A tryptophan on a strand, with phenylalanines nearby, gives an aromatic character to one site on a nuclear transport factor 2 family protein from Sphingomonadaceae. That protein is the target here, and the binder is a 124-residue nanobody.

Target sequence: MSEDHILDRFFNSMQGCRTDIVRECLTEDAIVWHSFDRVAMTPDDVVKSWEAIAARYTETSVTDIRRQTTPTGFVQQHLFVVRAGDGPRKAWPVCVVVQIADGRIARLDEYIDLSGGFEPAEGDLVTPGL

Starting nanobody: QVQLQESGGGLVQAGGSLRLSCTVSGRLPYNFVMGWFRQAAGKGREFVAAMYWRSGRAYHTDSVKGRFTISKDSAKNTMYLQMNSLKPEDTAVYYCAHRFPLGDPANDEDYDNWGQGTQVTVSS

Co-folded model of the target and the binder:
């Protein structure tokens, strides 16, 4: 299930800043949008954002994945987990609404609960049913 | 690395206004948050306002809402804090700060870079 799904391939590419994979997962005119800043990001903007994430965090992951198919794509809930060096991990609850065109992400709207950030326990780092 | 410099502090009578500036230089990431914090003598540092740089989305602590306004001039890489209706309780050193956008904008522990501070003194 992991790298076979387009969303797993997309989010897992943050670890190690795999920008070639980012571009493969997005349509040429894709939009990625976040609730906290409300900026419509192009694929080039997404690459820059992931370079910034990789410069700040040594570990990134998406855990506790719950995914539902919609007529045009997916809705996925997960925890976005980060760590800088040997510091404590931090996690945020996230919901993404995703539109698929030609097997690629055409639109991804991310709703992240920035006020709900927490230090995850080991149980939070294990994706149930995977 | 991001470098920050505040200016515009000074002495003002209660009811008066000041505008603080924070010039941002160095290597700027694509997305970031800029914040204003203040520290009164003998007190802990407290959150005043923050702004997501690209969108301009702003937050203000309740005690300054309606009186203080955070803004920017992107061409000058400068953030502002317009302070109106100043009270003696607003007397503090005001700091600008920079952080990555993930996390609570009001949490000072998440800010990576800080200016040197500018003194604001409000006389009664």
């Amino acid at each position: 299930m992991s790298e076979d799904h387009i969303l797993d391939r997309f989010f897992n590419s943050m670890q190690g800043c795999r920008t070639d994979i980012v571009r493969e997962c997005l349509t040429e005119d894709a939009i990625v949008w976040h609730s906290f800043d409300r900026v419509a990001m192009t694929p080039d903007d997404v690459v820059k954002s992931w370079e910034a994430i990789a410069a700040r965090y040594t570990e990134t992951s998406v855990t506790d994945i719950r995914r539902q198919t919609t007529p045009t794509g997916f809705v996925q809930q997960h925890l976005f987990v980060v760590r800088a060096g040997d510091g404590p991990r931090k996690a945020w609850p996230v919901c993404v609404v995703v539109q698929i065109a030609d097997g690629r992400i055409a639109r991804l709207d991310e709703y992240i609960d920035l006020s709900g950030g927490f230090e995850p326990a080991e149980g939070d780092l294990v994706t149930p049913g995977l | 690395q991001v470098q920050l410099q505040e200016s515009g502090g000074g002495l003002v009578q209660a009811g008066g206004s000041l505008r603080l500036s924070c010039t941002v230089s160095g290597r700027l990431p694509y997305n970031f948050v800029m914040g204003w914090f203040r520290q009164a003598a003998g007190k802990g540092r407290e959150f005043v306002a923050a702004m997501y740089w690209r969108s301009g989305r702003a937050y203000h602590t309740d005690s300054v809402k309606g009186r203080f306004t955070i803004s920017k001039d992107s061409a000058k890489n400068t953030m502002y804090l317009q302070m109106n209706s100043l009270k003696p309780e607003d007397t503090a050193v005001y700091y600008c700060a920079h952080r990555f956008p993930l996390g609570d904008p009001a949490n000072d522990e998440d800010y990576d870079n800080w200016g040197q501070g500018t003194q604001v003194t409000v006389s009664s």

Numbering runs sequentially along each chain rather than following an antibody scheme, and every substitution is in the binder. All structures and outcomes are computed, not measured.

Trial 1 combines R54K and S55Y in CDR2. R54 grazes target V39, while S55 hydrogen-bonds to the backbone of target D37. In this variant, predicted recognition of the target is poorer than in the starting design, which is retained. The model finds no reliable placement for the binder, so the contacts cannot implicate either substitution.

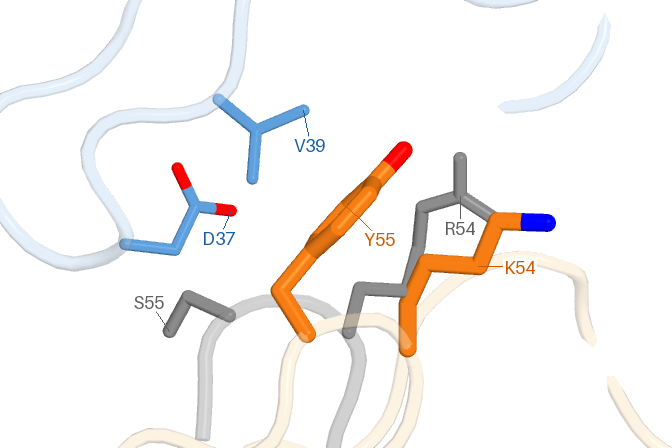
R54K and S55Y near target D37 and V39, with old side chains gray, new ones orange and target residues blue. In every panel, a dashed line is a polar contact in that particular model; the text counts only contacts that most of the models share.

Trial 2 pairs Y30W in CDR1 with L102E in CDR3. Y30 lies against target D45 and K48, hydrogen-bonding to the former, and L102 meets target F80 and W92. By the model's reckoning, the variant is a weaker binder, and it is dropped. Its position on the target is uncertain. Burying a carboxylate among aromatic rings could be costly, although this pair cannot establish that.

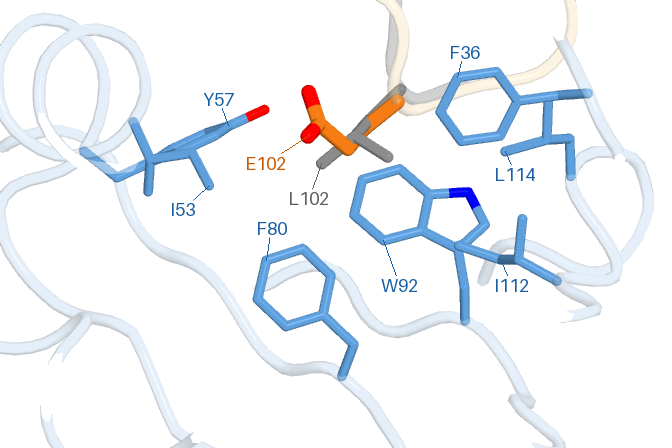
L102E among target F36, F80 and W92.

Trial 3 makes Y30W alone, again replacing the tyrosine beside target D45 and K48. The variant is predicted to bind better and becomes the best design so far. Tryptophan keeps both neighbors and reaches target M41, suggesting that the larger ring covers more of this surface. It also points to L102E as the liability in trial 2.

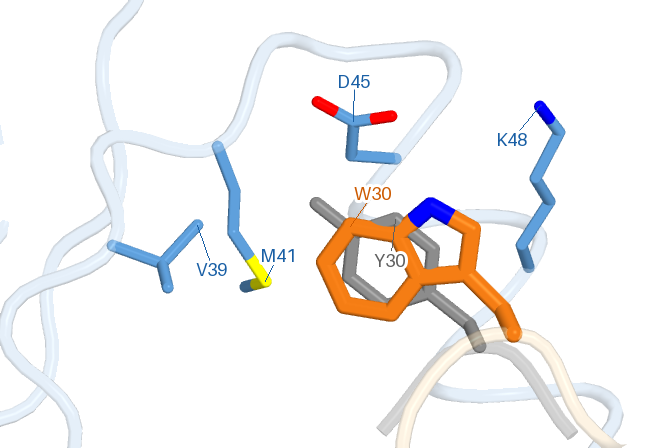
Y30W beside target M41, D45 and K48.

Trial 4 introduces N31R in CDR1 and G103T in CDR3. N31 hydrogen-bonds to target D37, and G103 brushes target W92 and L114. Together, the substitutions have little effect on predicted binding and are not kept. Arginine forms a salt bridge with target D37, hydrogen-bonds to H34 and touches F36 and M41, while threonine stays marginal. The binder's L102 backbone also hydrogen-bonds to target W92. Why these additions bring no gain is unclear.

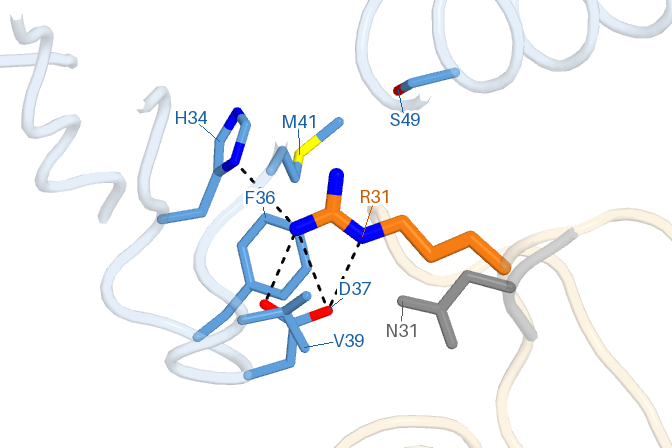
N31R near target H34, F36, D37 and M41.

Trial 5 replaces two prolines, through P29D in CDR1 and P101M in CDR3. P29 has no lasting contact, and P101 only skims target F36 and L114. The pair is expected to leave the binder holding the target more tightly, and both are carried forward. D29 rests against target A52, and M101 against S49 and I53. A flexible, nonpolar methionine plausibly suits this helical surface, but either substitution could account for the gain.

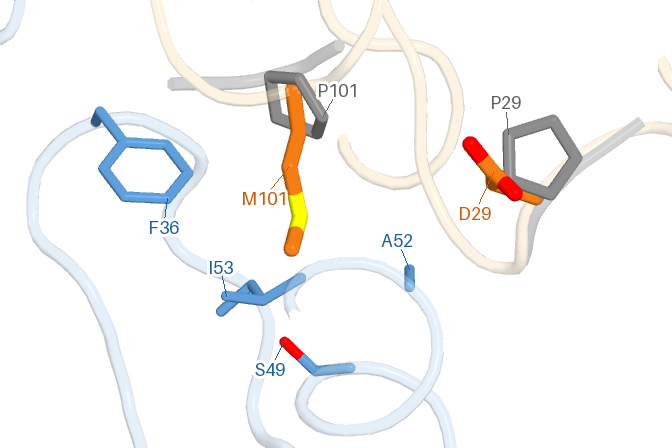
P29D and P101M near target S49, A52 and I53.

Trial 6 combines F100S and G103W in CDR3. F100 lies against target A52, I53, R56 and Y57, whereas G103 lightly touches target W92 and L114. Predicted recognition is far poorer than in the best design so far, and the pair is discarded. No dependable complex emerges. Losing the phenyl ring, crowding the loop with tryptophan, or both could be responsible.

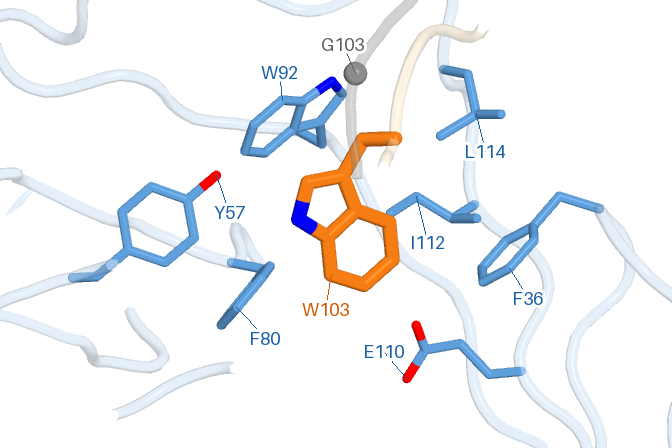
G103W near target F36, W92 and L114.

Trial 7 makes S55Y alone, replacing the serine bonded to the backbone of target D37. By the model's reckoning, the variant is about as good a binder as the best design so far, which stands. Tyrosine trades the hydrogen bond for contact with target R38 and V39, while binder L102 loses target F36. This tolerance casts suspicion on R54K in trial 1, although the background has since changed.

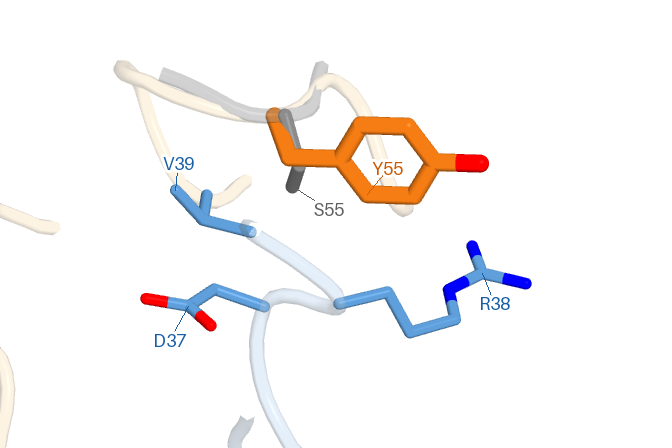
S55Y beside target D37, R38 and V39.

Trial 8 joins Y52N in CDR2 with L102V. Y52 rests on target F36 and D37, and L102 also touches F36. The variant is predicted to bind worse and is set aside. Valine still reaches F36, but asparagine hardly meets either of tyrosine's partners, and binder M101 loses target S49 and I53. The smaller side chains may fill the interface less well, though their effects cannot be separated.

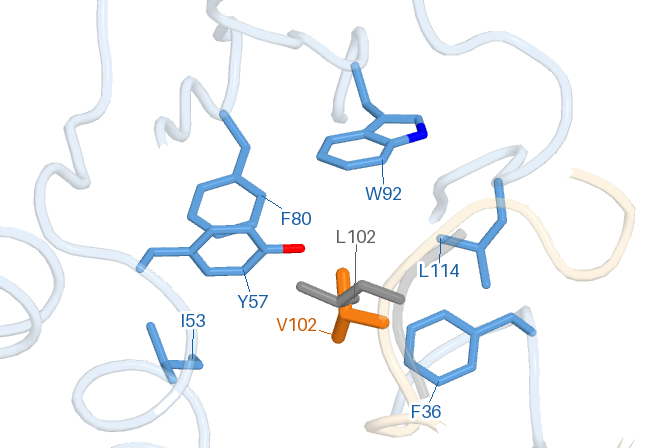
L102V among target F36, I53, F80 and W92.

Trial 9 makes D110Y in CDR3, where aspartate forms a salt bridge with target K90. The substitution is predicted to impair binding, so aspartate stays. Tyrosine makes only glancing contact with target K90, W92 and G117, and binder M101 and L102 each lose a partner. A neutral ring apparently cannot replace the charge pairing.

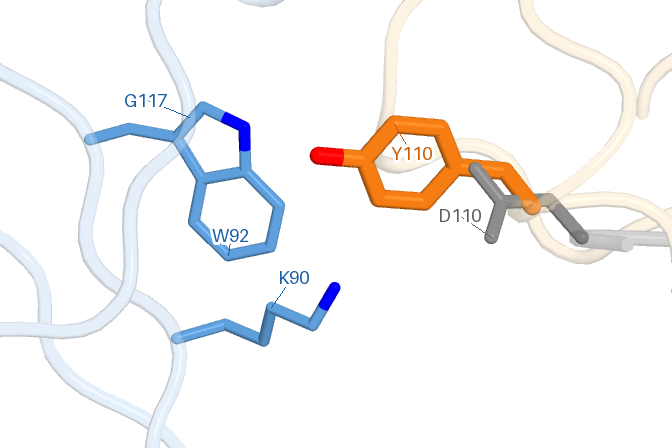
D110Y near target K90, W92 and G117.

Trial 10 makes Y52E, replacing the ring against target F36 and D37. As modelled, it leaves the binder holding the target far less tightly, and it is not adopted. The model cannot settle on a bound arrangement. Glutamate would both remove aromatic contact and bring negative charge near D37, a likely double penalty.

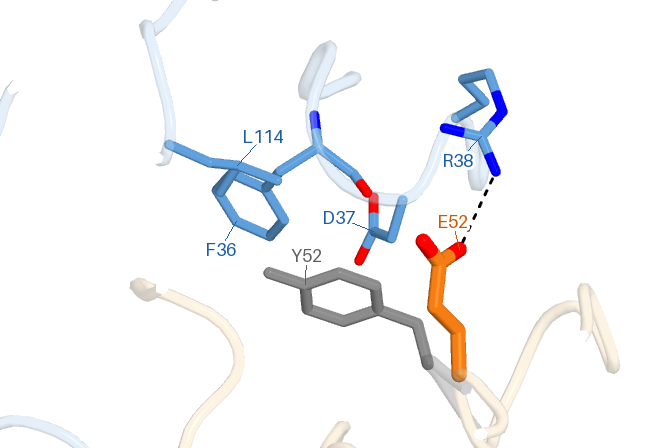
Y52E near target F36, D37 and R38.

Trial 11 combines R57I in CDR2 with R99A in CDR3. R57 hydrogen-bonds to the backbone of target S35 and F36 but lies against the like-charged R38, and R99 has no stable contact. Predicted recognition is greatly improved, and this becomes the best design so far. Isoleucine gives up the hydrogen bonds yet still touches target R38, while A99 stays out of contact. Relief of repulsion is a plausible explanation, although an indirect effect of R99A cannot be excluded.

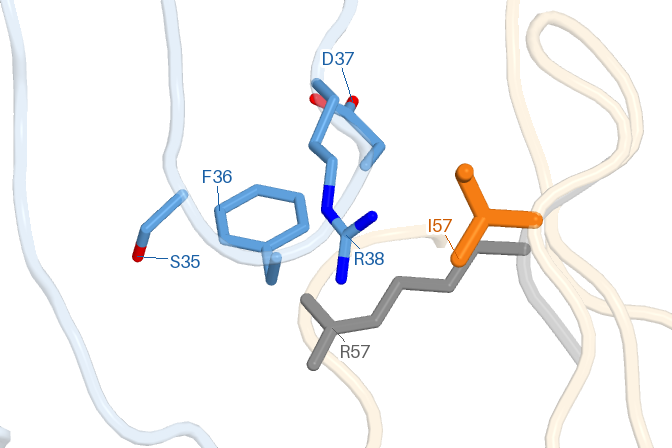
R57I beside target S35, F36, D37 and R38.

Trial 12 makes N31L, replacing the amide that hydrogen-bonds to target D37. By the model's reckoning, the variant is a weaker binder, so asparagine remains. Leucine finds no steady partner, and binder D29 and W30 lose contacts. Gains elsewhere, including a salt bridge from binder R54 to target D45, do not compensate. A hydrogen-bond donor at position 31 may help to seat CDR1.

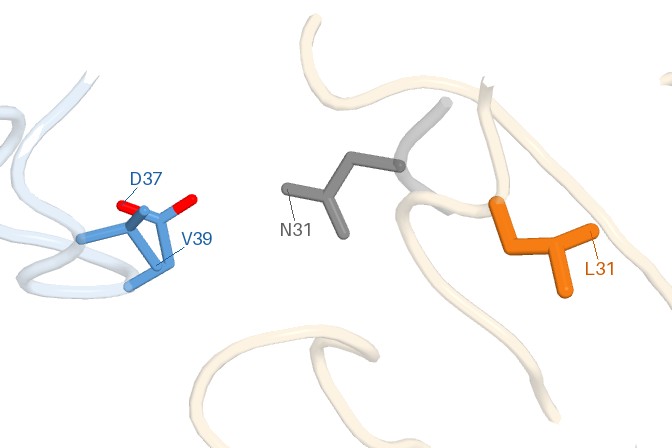
N31L near target D37 and V39.

Trial 13 makes F100A, removing the ring that meets target A52, I53, R56 and Y57. The variant is expected to bind far worse and is dropped. Alanine only brushes target R56, and binder M101 loses its hold on the helix. The phenyl ring therefore seems to anchor CDR3, consistent with trial 6.

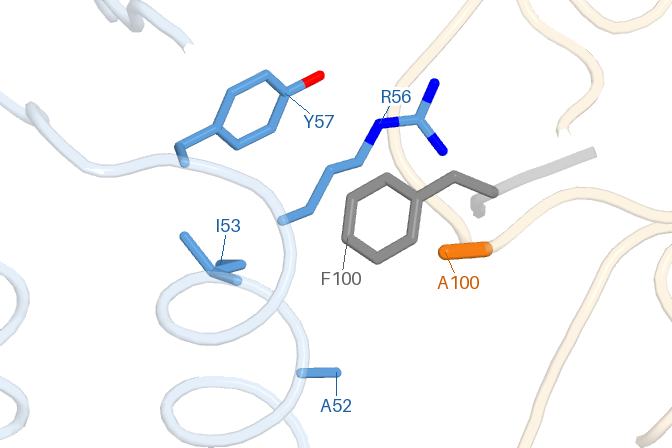
F100A near target A52, I53, R56 and Y57.

Trial 14 pairs W30F with D112Y in CDR3. W30 now spans target V39, M41, D45 and K48, and D112 forms a salt bridge with target R56. Together, the substitutions severely impair predicted binding, and neither is kept. Phenylalanine misses V39, while tyrosine touches R56 without pairing with its charge. Either loss could contribute.

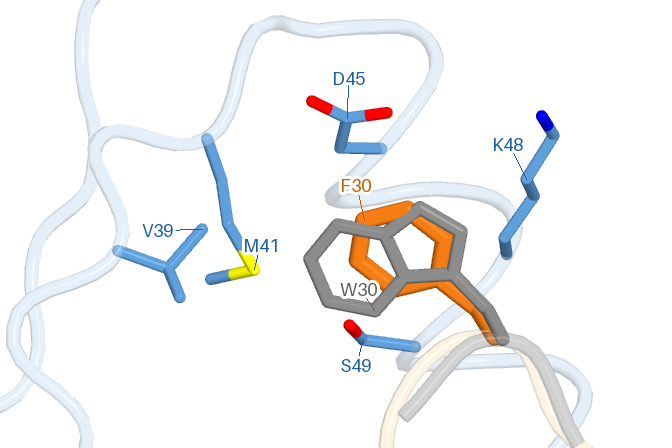
W30F beside target V39, M41, D45 and K48.

Trial 15 combines N31D and L102I. N31 hydrogen-bonds to target D37, and L102 sits against target F36, I53 and W92. The pair is predicted to leave the binder attached less tightly, so the best design so far stands. Aspartate places a like charge beside D37, and isoleucine exchanges F36 for target F80. Repulsion is a reasonable suspect, but the altered branching may also matter.

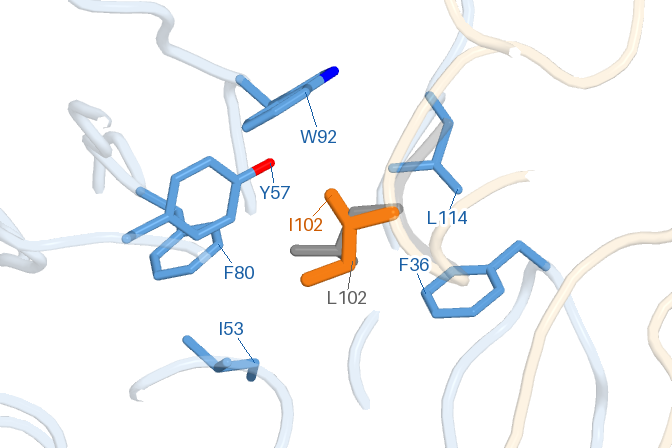
L102I among target F36, I53, F80 and W92.

Trial 16 makes W53S in CDR2, where tryptophan has no persistent target contact. Predicted recognition is about equal to that of the best design so far, and the substitution is not carried forward. Serine likewise stays clear of the target, suggesting that this side chain contributes little to the interface.

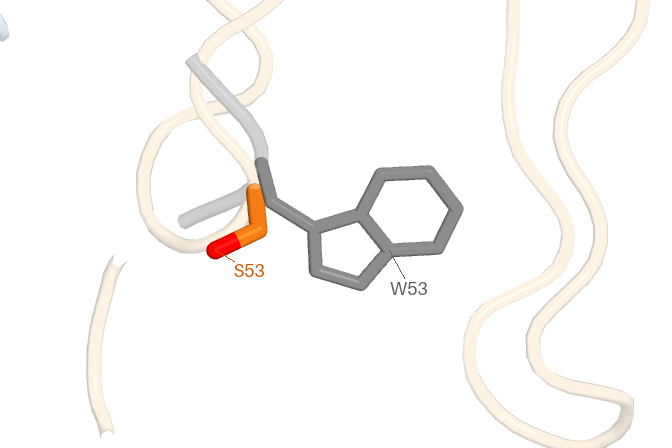
W53S, with no target residue close enough to be drawn.

Trial 17 makes L102G, removing the side chain that meets target F36, I53 and W92. By the model's reckoning, the variant is a much weaker binder, and leucine is retained. Glycine makes no lasting contact, and binder M101 loses target S49. The hydrophobic patch is presumably left unfilled, and the loop may also become more mobile.

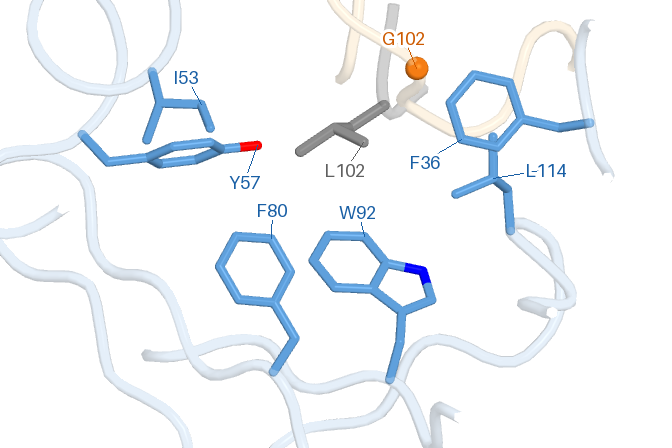
L102G near target F36, I53 and W92.

Trial 18 makes S55G, replacing the serine bonded to the backbone of target D37. The variant is predicted to bind better and is adopted. Glycine only skims target D37 and V39, but binder I57 gains contact with D37 as R54 loses V39. Since tyrosine was also tolerated, the serine's hydrogen bond seems dispensable, and glycine may let CDR2 settle more favorably.

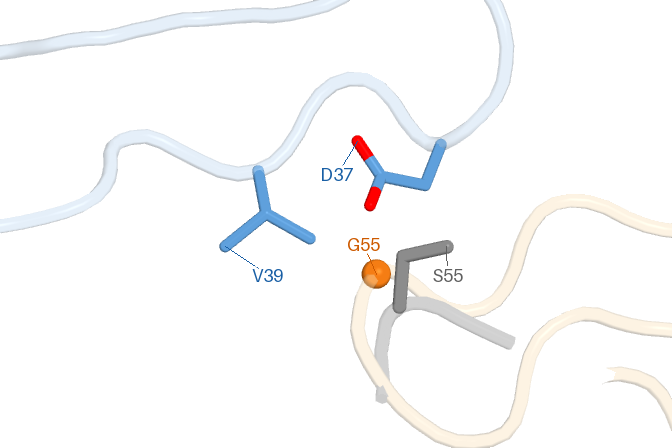
S55G near target D37 and V39.

The best design overall carries P29D, Y30W, S55G, R57I, R99A and P101M. It is predicted to bind far better than the starting nanobody, with a confidently modelled interface.

Final sequence: QVQLQESGGGLVQAGGSLRLSCTVSGRLDWNFVMGWFRQAAGKGREFVAAMYWRGGIAYHTDSVKGRFTISKDSAKNTMYLQMNSLKPEDTAVYYCAHAFMLGDPANDEDYDNWGQGTQVTVSS

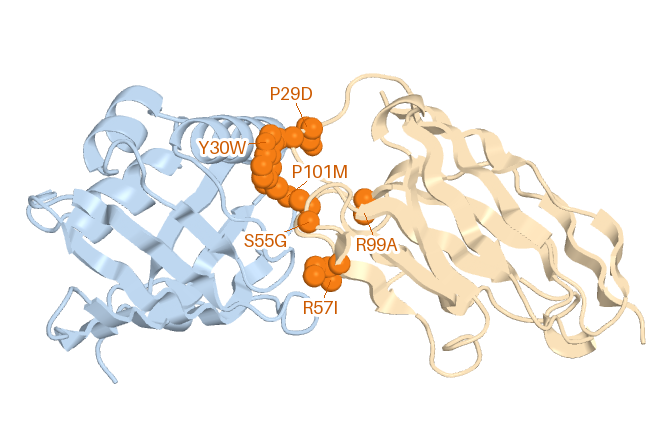
The final complex, with the target pale blue, the binder pale orange and side chains that differ from the start as orange spheres.

The predictions favor a binder that covers this target with aromatic and nonpolar side chains. F100 lies against target A52, I53, R56 and Y57, L102 against F36 and W92, and Y52 against F36 and D37. W30 spans target V39, M41, D45 and K48. M101 against the helix and I57 beside target R38 also appear suitable, though each arrived with a second substitution.

Among polar contacts, the predictions favor a hydrogen-bond donor at binder position 31 for target D37 and an aspartate at 110 for K90. Less certainly, they favor an aspartate at 112 for R56. Glycine is preferred at binder position 55, while 53 appears permissive. The changes to avoid are shrinking the side chains at 100 and 102, placing acids beside target D37 or in the aromatic patch, and trading salt bridges for neutral rings. A positive charge beside target R38 is probably best avoided as well.